# Side-chain swaps in a minibinder for a Spo0A domain protein

The target is the sporulation initiation factor Spo0A C-terminal domain-containing protein from Eubacteriales.

Target sequence: MKIYFLVPEDELPQDQFDRKALDIEALLRRLGVTRKLTGFQYVCYMVNQVVEDPSRLSLITKRLYPETARHFHTTRDSIELATRNVIRAVWGQADHRLLDHIAGIHLEKRPSNCEFIDILSSFLSRPQEDKEISSEDK

Starting binder: NDYQDYLEYSEDNPENDKRSMKWVYRRRMYLYRQYIRMFRHDSRKKAKYMRKYKQERRLLRALQ

Computed backbone of the complex, before any changes:
Amino acid sequence: MKIYFLVPEDELPQDQFDRKALDIEALLRRLGVTRKLTGFQYVCYMVNQVVEDPSRLSLITKRLYPETARHFHTTRDSIELATRNVIRAVWGQADHRLLDHIAGIHLEKRPSNCEFIDILSSFLSRPQEDKEISSEDK
Amino acid sequence: NDYQDYLEYSEDNPENDKRSMKWVYRRRMYLYRQYIRMFRHDSRKKAKYMRKYKQERRLLRALQ
């Protein structure tokens, strides 16, 4: 499988788009995760929060997890654990070629929660053309 | 000590948070470096990605 770096987001007029980026739910389903996993909704929420305010990521334990836990009426530890389970499900696929494409690099090991959230939020911030998955060579 | 081993691998541990953010900044820097190479003949775009690269480098240095 080839990994493509698509044209960077600033090559397109971003202010003029109704952003029809892949929604986070569709992205997670393509990565092999279903809404049956408790963490599905947590990851969707957290990724959207980081897209809105990237500083939340550098404050994952002090801000992002507590805010998410409050939103879903659960605990910080539950948010953290359920997110790891989502990542395990993604990483447990036969291969992680799609995740590598989204990340723009070959991943040598399973990403942490913070790393995974950055990979997804960075991708969703890209222009629509850059988010297409290529399978030119098999 | 299994509990101490758990704390060292947990993302609740502040050192694990720093390790992950270092990885995040380094990944972004790597991608921006590829974009700089891709646009080396377009001075405007090259300068733009050089600025983005330097910003991530500043954030990485502040973390270390």

Every structure and binding effect described here is computed, not measured.

## Round 1: V24→F

What's the binding verdict on V24→F?

Result: Unfavorable, with far weaker predicted binding. V24, on the binder's second helix, nestles against target L57, E115 and D118. With phenylalanine there, no reliable bound arrangement emerges, suggesting that the ring is too large for the space. Valine stays.

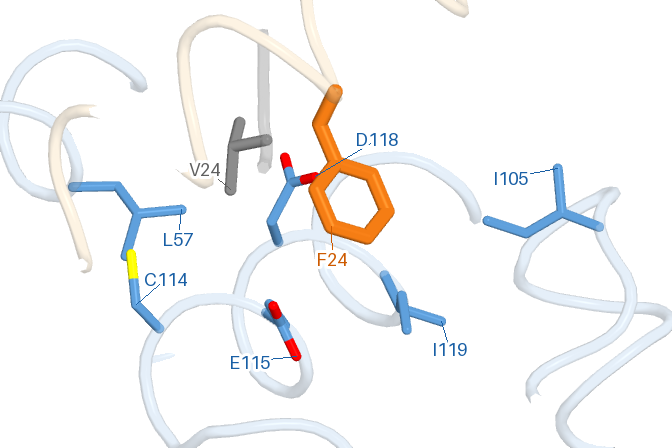
V24→F, with the old side chain in gray, the new one in orange, and target residues including L57, E115 and D118 in blue. Here and below, any dashes link polar atoms that lie close in one sampled model; only those that persist from model to model count as bonds in the text.

## Round 2: W23→K

How does W23→K change binding to the target?

Result: It erodes predicted binding. On the second helix, W23 lies against target I105, L107, E115 and I119. Lysine keeps only E115, and the binder shifts. A thin, charged chain is probably a poor cover for this largely hydrophobic patch, so the swap is dropped.

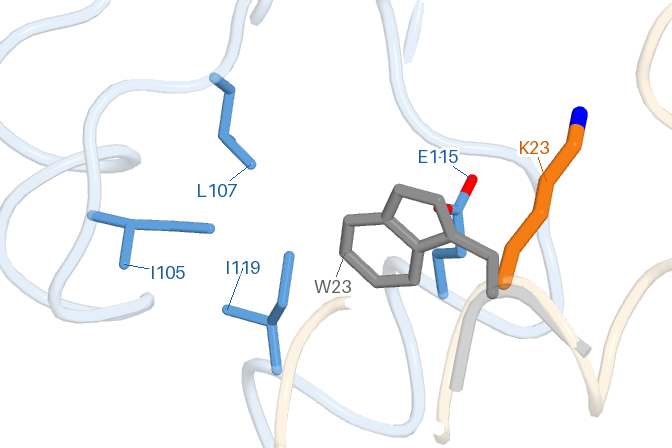
W23→K beside target I105, L107, E115 and I119.

## Round 3: Y30→K

Does the Y30→K variant bind less or more avidly than the best design so far?

Result: More avidly, by prediction. Y30, on the second helix, only grazes target F5, and lysine only grazes target I105. The binder repositions, bringing its M38 against target E129 while its S20 leaves target C114. The faint contacts at position 30 do not explain the gain. Y30→K is carried forward.

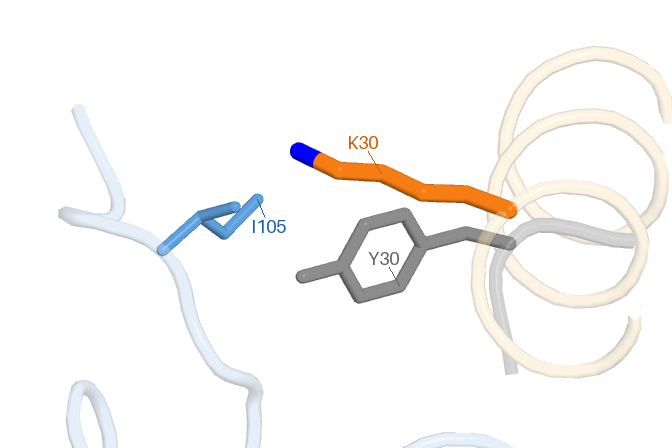
Y30→K near target I105, with the old binder laid onto the new pose.

## Round 4: W23→Y

Would W23→Y be a step backward for this binder?

Result: Yes, modelled binding worsens sharply. Tyrosine retains target E115 but gives up I105 and I119. As the binder moves, its D17 gains hydrogen bonding to target T61, while its S20 loses hydrogen bonds to target S112 and E115. An aromatic ring alone seems insufficient to replace tryptophan's broad nonpolar face. W23 stays.

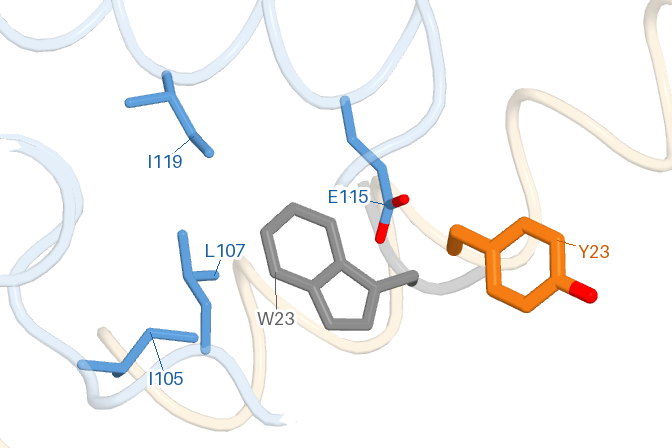
W23→Y with target I105, L107, E115 and I119.

## Round 5: Y9→E + E11→K + V24→W + R28→E

What would you expect from Y9→E + E11→K + V24→W + R28→E?

Result: Expect much weaker binding. The variant finds no dependable placement on the target. Beforehand, binder Y9 and E11 have no lasting contacts, V24 sits against target L57, E115 and D118, and binder R28 forms a salt bridge with that D118. Crowding at 24 and charge repulsion at 28 are plausible causes, though neither is isolated. The set is dropped.

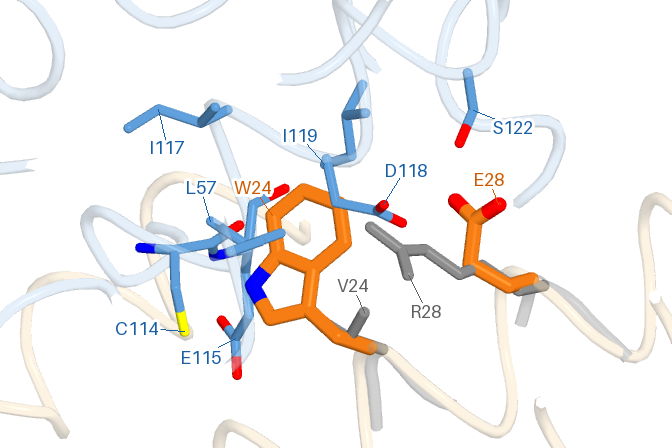
V24→W + R28→E laid onto the earlier design's pose, near target L57, E115 and D118.

## Round 6: R28→L

Is R28→L likely to make the binder stickier?

Result: No, it is predicted to be far less sticky. From the second helix, R28 hydrogen-bonds to the backbone of target P54 and pairs with D118. Leucine still touches P54 but can make neither polar interaction. The binder also shifts, and its R27 loses a hydrogen bond to the backbone of target A103. Arginine, apparently an anchor, stays.

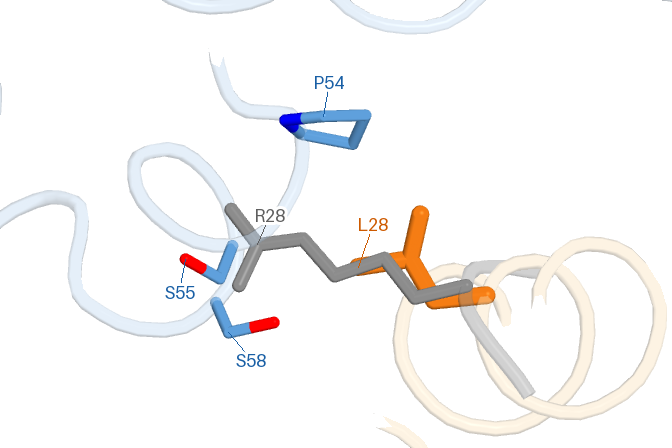
R28→L near target P54, S55 and S58, with the old binder laid onto the new pose.

## Round 7: V24→F + R27→F + F39→L + L59→Y

What's the verdict on V24→F + R27→F + F39→L + L59→Y?

Result: Strongly unfavorable for predicted binding. No credible complex forms, as with V24→F alone, which may be explanation enough. Replacing binder R27 also removes the group that bonds to target D118 and the A103 backbone. Binder F39 previously rests on target P127, while binder L59 has no stable partner. None of these swaps is kept.

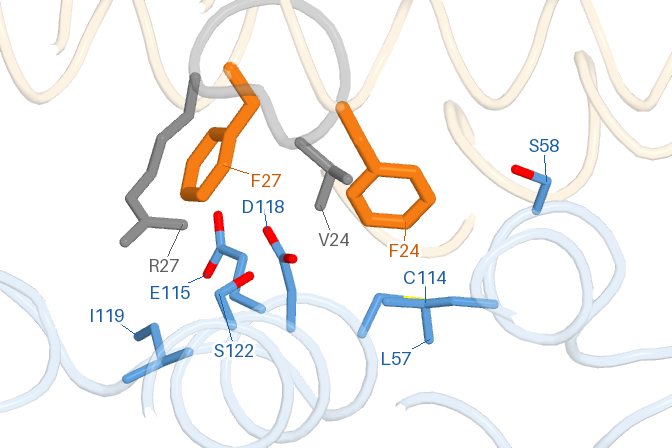
V24→F + R27→F among target L57, E115, D118 and I119.

## Round 8: E11→P + M21→L + V24→I + L59→Q

What does E11→P + M21→L + V24→I + L59→Q do to binding?

Result: It severely erodes computed binding. Leucine at 21 keeps target S58 but loses methionine's reach to L57 and C114. Isoleucine at 24 trades target L57 for C114, proline at 11 meets target E80, and position 59 stays unengaged. Binder R28 also loses its packing against target P54 and D118. Uncovering L57 may contribute, but no single swap can be blamed. All are discarded.

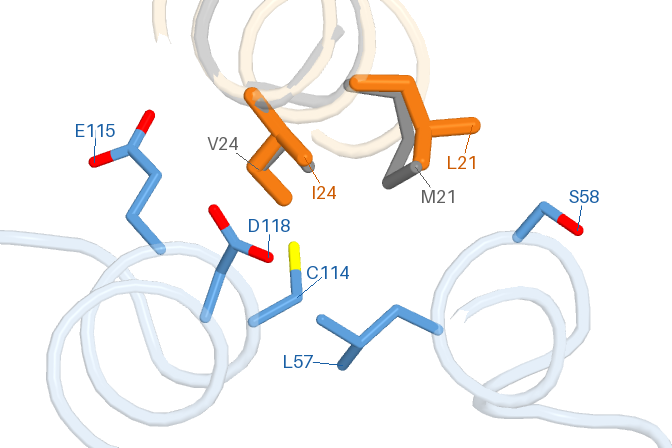
V24→I + M21→L facing target L57, S58, C114, E115 and D118.

## Round 9: K30→P

Does K30→P make the binder hold its target less or more avidly?

Result: Less avidly, according to the prediction. Lysine's light touch on target I105 disappears, binder V24 loses target E115, and binder M38 loses target E129. Proline lacks the backbone hydrogen that a helix uses for bonding, so it may distort the second helix. K30 stays.

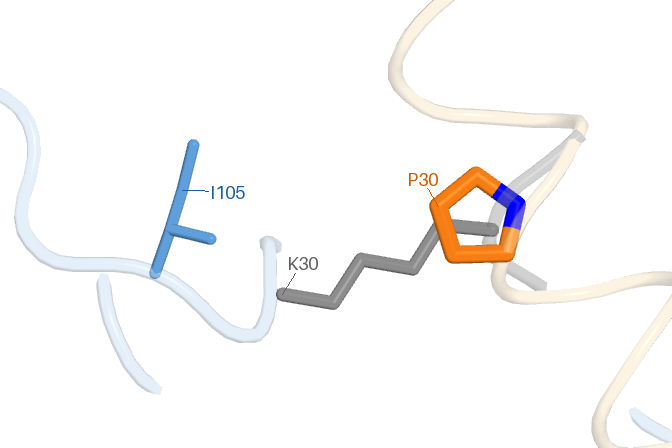
K30→P next to target I105.

## Round 10: F39→L

Would F39→L set this binder back?

Result: No, predicted binding more or less stands still. F39, late in the second helix, leans on target P127, whereas leucine has no regular partner. The binder resettles, its R27 and K30 gaining target I105 while its S20 and R28 lose hydrogen bonds. These changes may offset each other. F39 is retained.

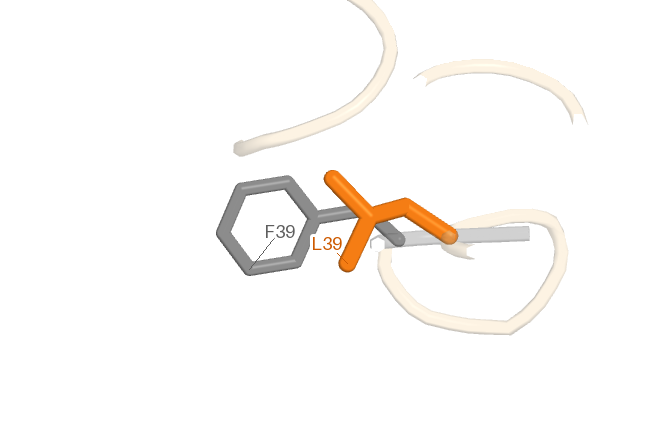
F39→L, with the old binder laid onto the new pose and no target residue close enough to draw.

## Round 11: E8→K + E11→D + D17→R + K45→R

What would you expect if E8→K + E11→D + D17→R + K45→R were applied?

Result: Expect stronger binding, probably. None of the replaced residues holds a lasting contact in the best design so far. Now D11, in the binder's loop, lies against target I60 and hydrogen-bonds to Y65 and, through its own backbone, E80, despite the like charges. Binder R17 brushes target I60 and T61, and R45 on the third helix forms a salt bridge with target E129. Binder K8 stays unengaged. The credit cannot be divided here, and the whole set is carried forward.

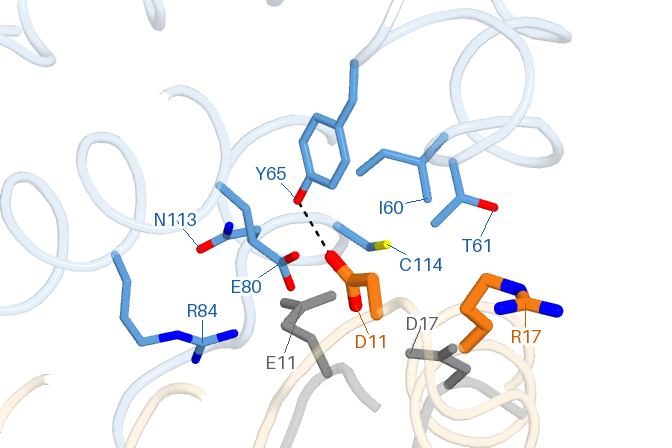
E11→D + D17→R near target I60, T61, Y65 and E80.

## Round 12: D11→E

Is D11→E likely to make the binder stickier toward the target?

Result: No, predicted binding is about unchanged. Glutamate preserves the hydrogen bonds to target Y65 and E80 and adds one to the C114 backbone. Either acid seems to serve this loop, so the shorter chain is unlikely to explain the previous gain. D11 stays.

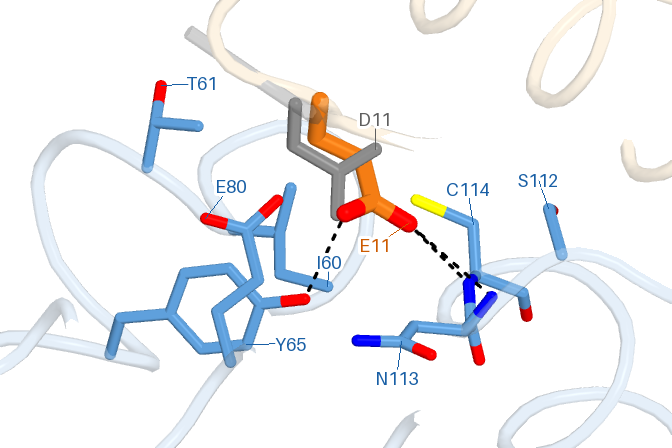
D11→E with target I60, Y65, E80 and C114.

## Round 13: V24→I

What's the binding verdict on V24→I alone?

Result: Indifferent, with no real predicted change. Isoleucine keeps target D118 and picks up C114 and E115, while both it and binder M21 lose target L57. The site appears to accept a slightly larger aliphatic group, though not the aromatic rings tried. This swap by itself therefore probably does not account for round 8. Valine remains.

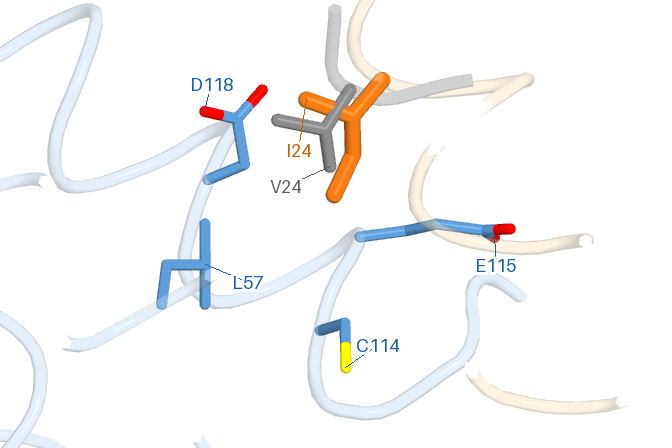
V24→I against target L57, C114, E115 and D118.

## Round 14: K8→E

How does K8→E change binding?

Result: It boosts predicted binding. Neither residue at this first-helix position has a persistent target contact, so the effect looks indirect. Binder D5 gains a salt bridge with target R84, while binder D11 loses its backbone hydrogen bond to target E80. A more acidic helix may suit the target's nearby arginines. The swap, which restores the starting glutamate, is carried forward.

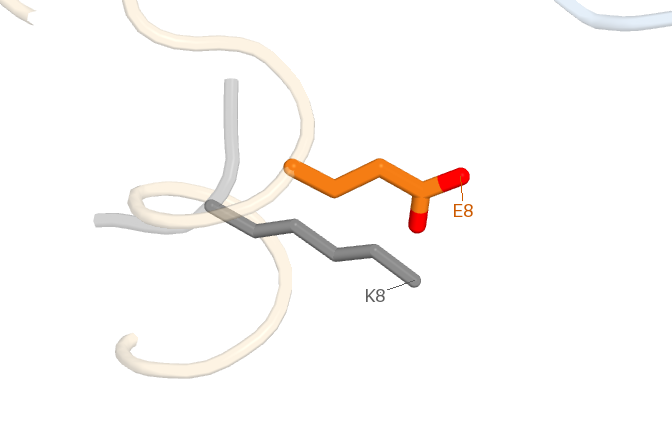
K8→E, with no target residue near enough to show.

## Round 15: S10→N + L31→F + Y35→W + M38→Q

Does the S10→N + L31→F + Y35→W + M38→Q variant bind less or more avidly?

Result: Less avidly, as modelled. On the second helix, F31 reaches target G104 and R126, where leucine only skims S122, and binder W35 adds a hydrogen bond to target D130. However, binder N10 loses serine's hydrogen bond to target E80, and binder Q38 scarcely reaches methionine's partner, target E129. Binder R17 and R28 also lose some packing. The larger rings may unseat the binder, but the causes are entangled. The set is dropped.

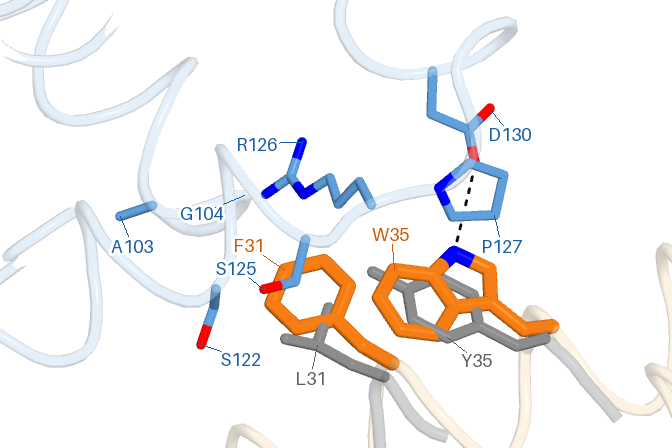
Y35→W + L31→F beside target G104, R126, P127 and D130.

## Round 16: K48→I

Would K48→I be a step backward?

Result: No, the prediction is more like standing still. Neither lysine nor isoleucine at this third-helix position engages the target consistently. Binder D5 gains a salt bridge with target R88, and binder M38 meets target D130, without evident benefit. K48 stays.

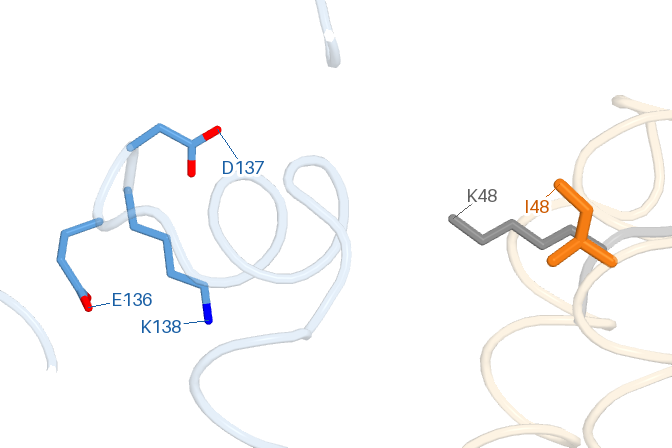
K48→I with target E136, D137 and K138.

## Round 17: R28→M

What would you expect from R28→M?

Result: Expect far weaker binding. Methionine settles against target S122, giving up arginine's salt bridge with D118 and hydrogen bond to the P54 backbone. Binder V24 also loses target L57. Together with the leucine result, this suggests that a nonpolar chain, even a long one, cannot replace arginine's charged tip. R28 stays.

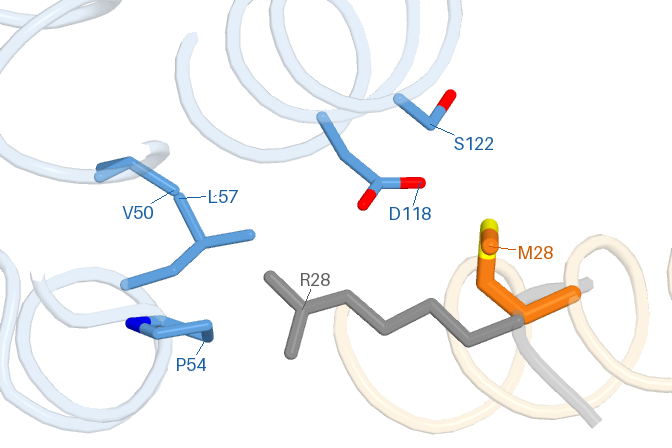
R28→M among target P54, L57, D118 and S122.

## Round 18: K30→V

Is K30→V likely to make the binder stickier?

Result: No, computed binding is roughly unchanged. Neither side chain keeps in contact with the target in this arrangement. Lysine's charge thus looks dispensable, and the gain in round 3 may owe more to removing tyrosine. K30 is retained.

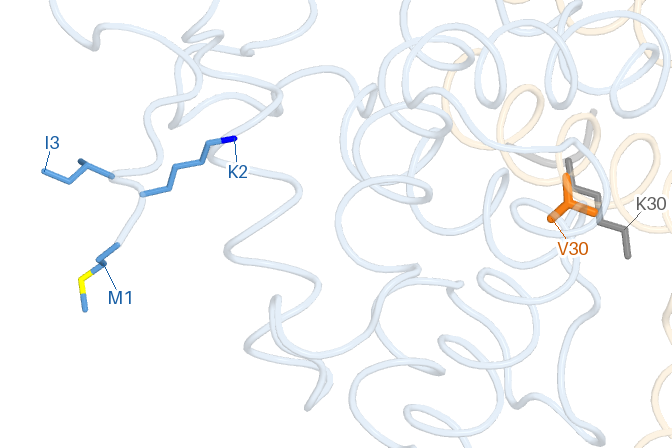
K30→V with target M1, K2 and I3.

## Which design comes out best?

The round 14 design ranks highest, with predicted binding far better than that of the start. It carries E11→D + D17→R + Y30→K + K45→R.

Final binder: NDYQDYLEYSDDNPENRKRSMKWVYRRRMKLYRQYIRMFRHDSRRKAKYMRKYKQERRLLRALQ

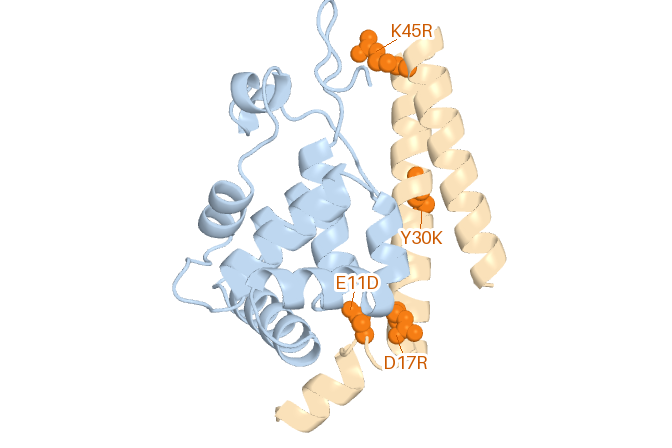
The final complex, with the target in pale blue, the binder in pale orange, and side chains that differ from the start as orange spheres.

## What does this target want from a binder?

The predictions favor an interface centered on the binder's second helix. Position 23 wants tryptophan's broad face over target L107 and I119. Position 24 suits a compact branched residue, valine or isoleucine. Position 28 wants arginine, linking target D118 and the P54 backbone. Binder S20, M21 and R27 supply neighboring contacts, although none is swapped alone.

Around that core, the predictions accept either acid at binder position 11, facing target Y65, and prefer glutamate to lysine at 8, on a helix whose aspartates meet target R84, R88 and R110. Valine at 30, leucine at 39 and isoleucine at 48 make little difference.

They disfavor aromatic bulk at 24, lysine or tyrosine at 23, nonpolar replacements at 28, and proline or tyrosine at 30. Extra contacts at the edge do not reliably improve predicted binding, especially when the central helix loses some of its own.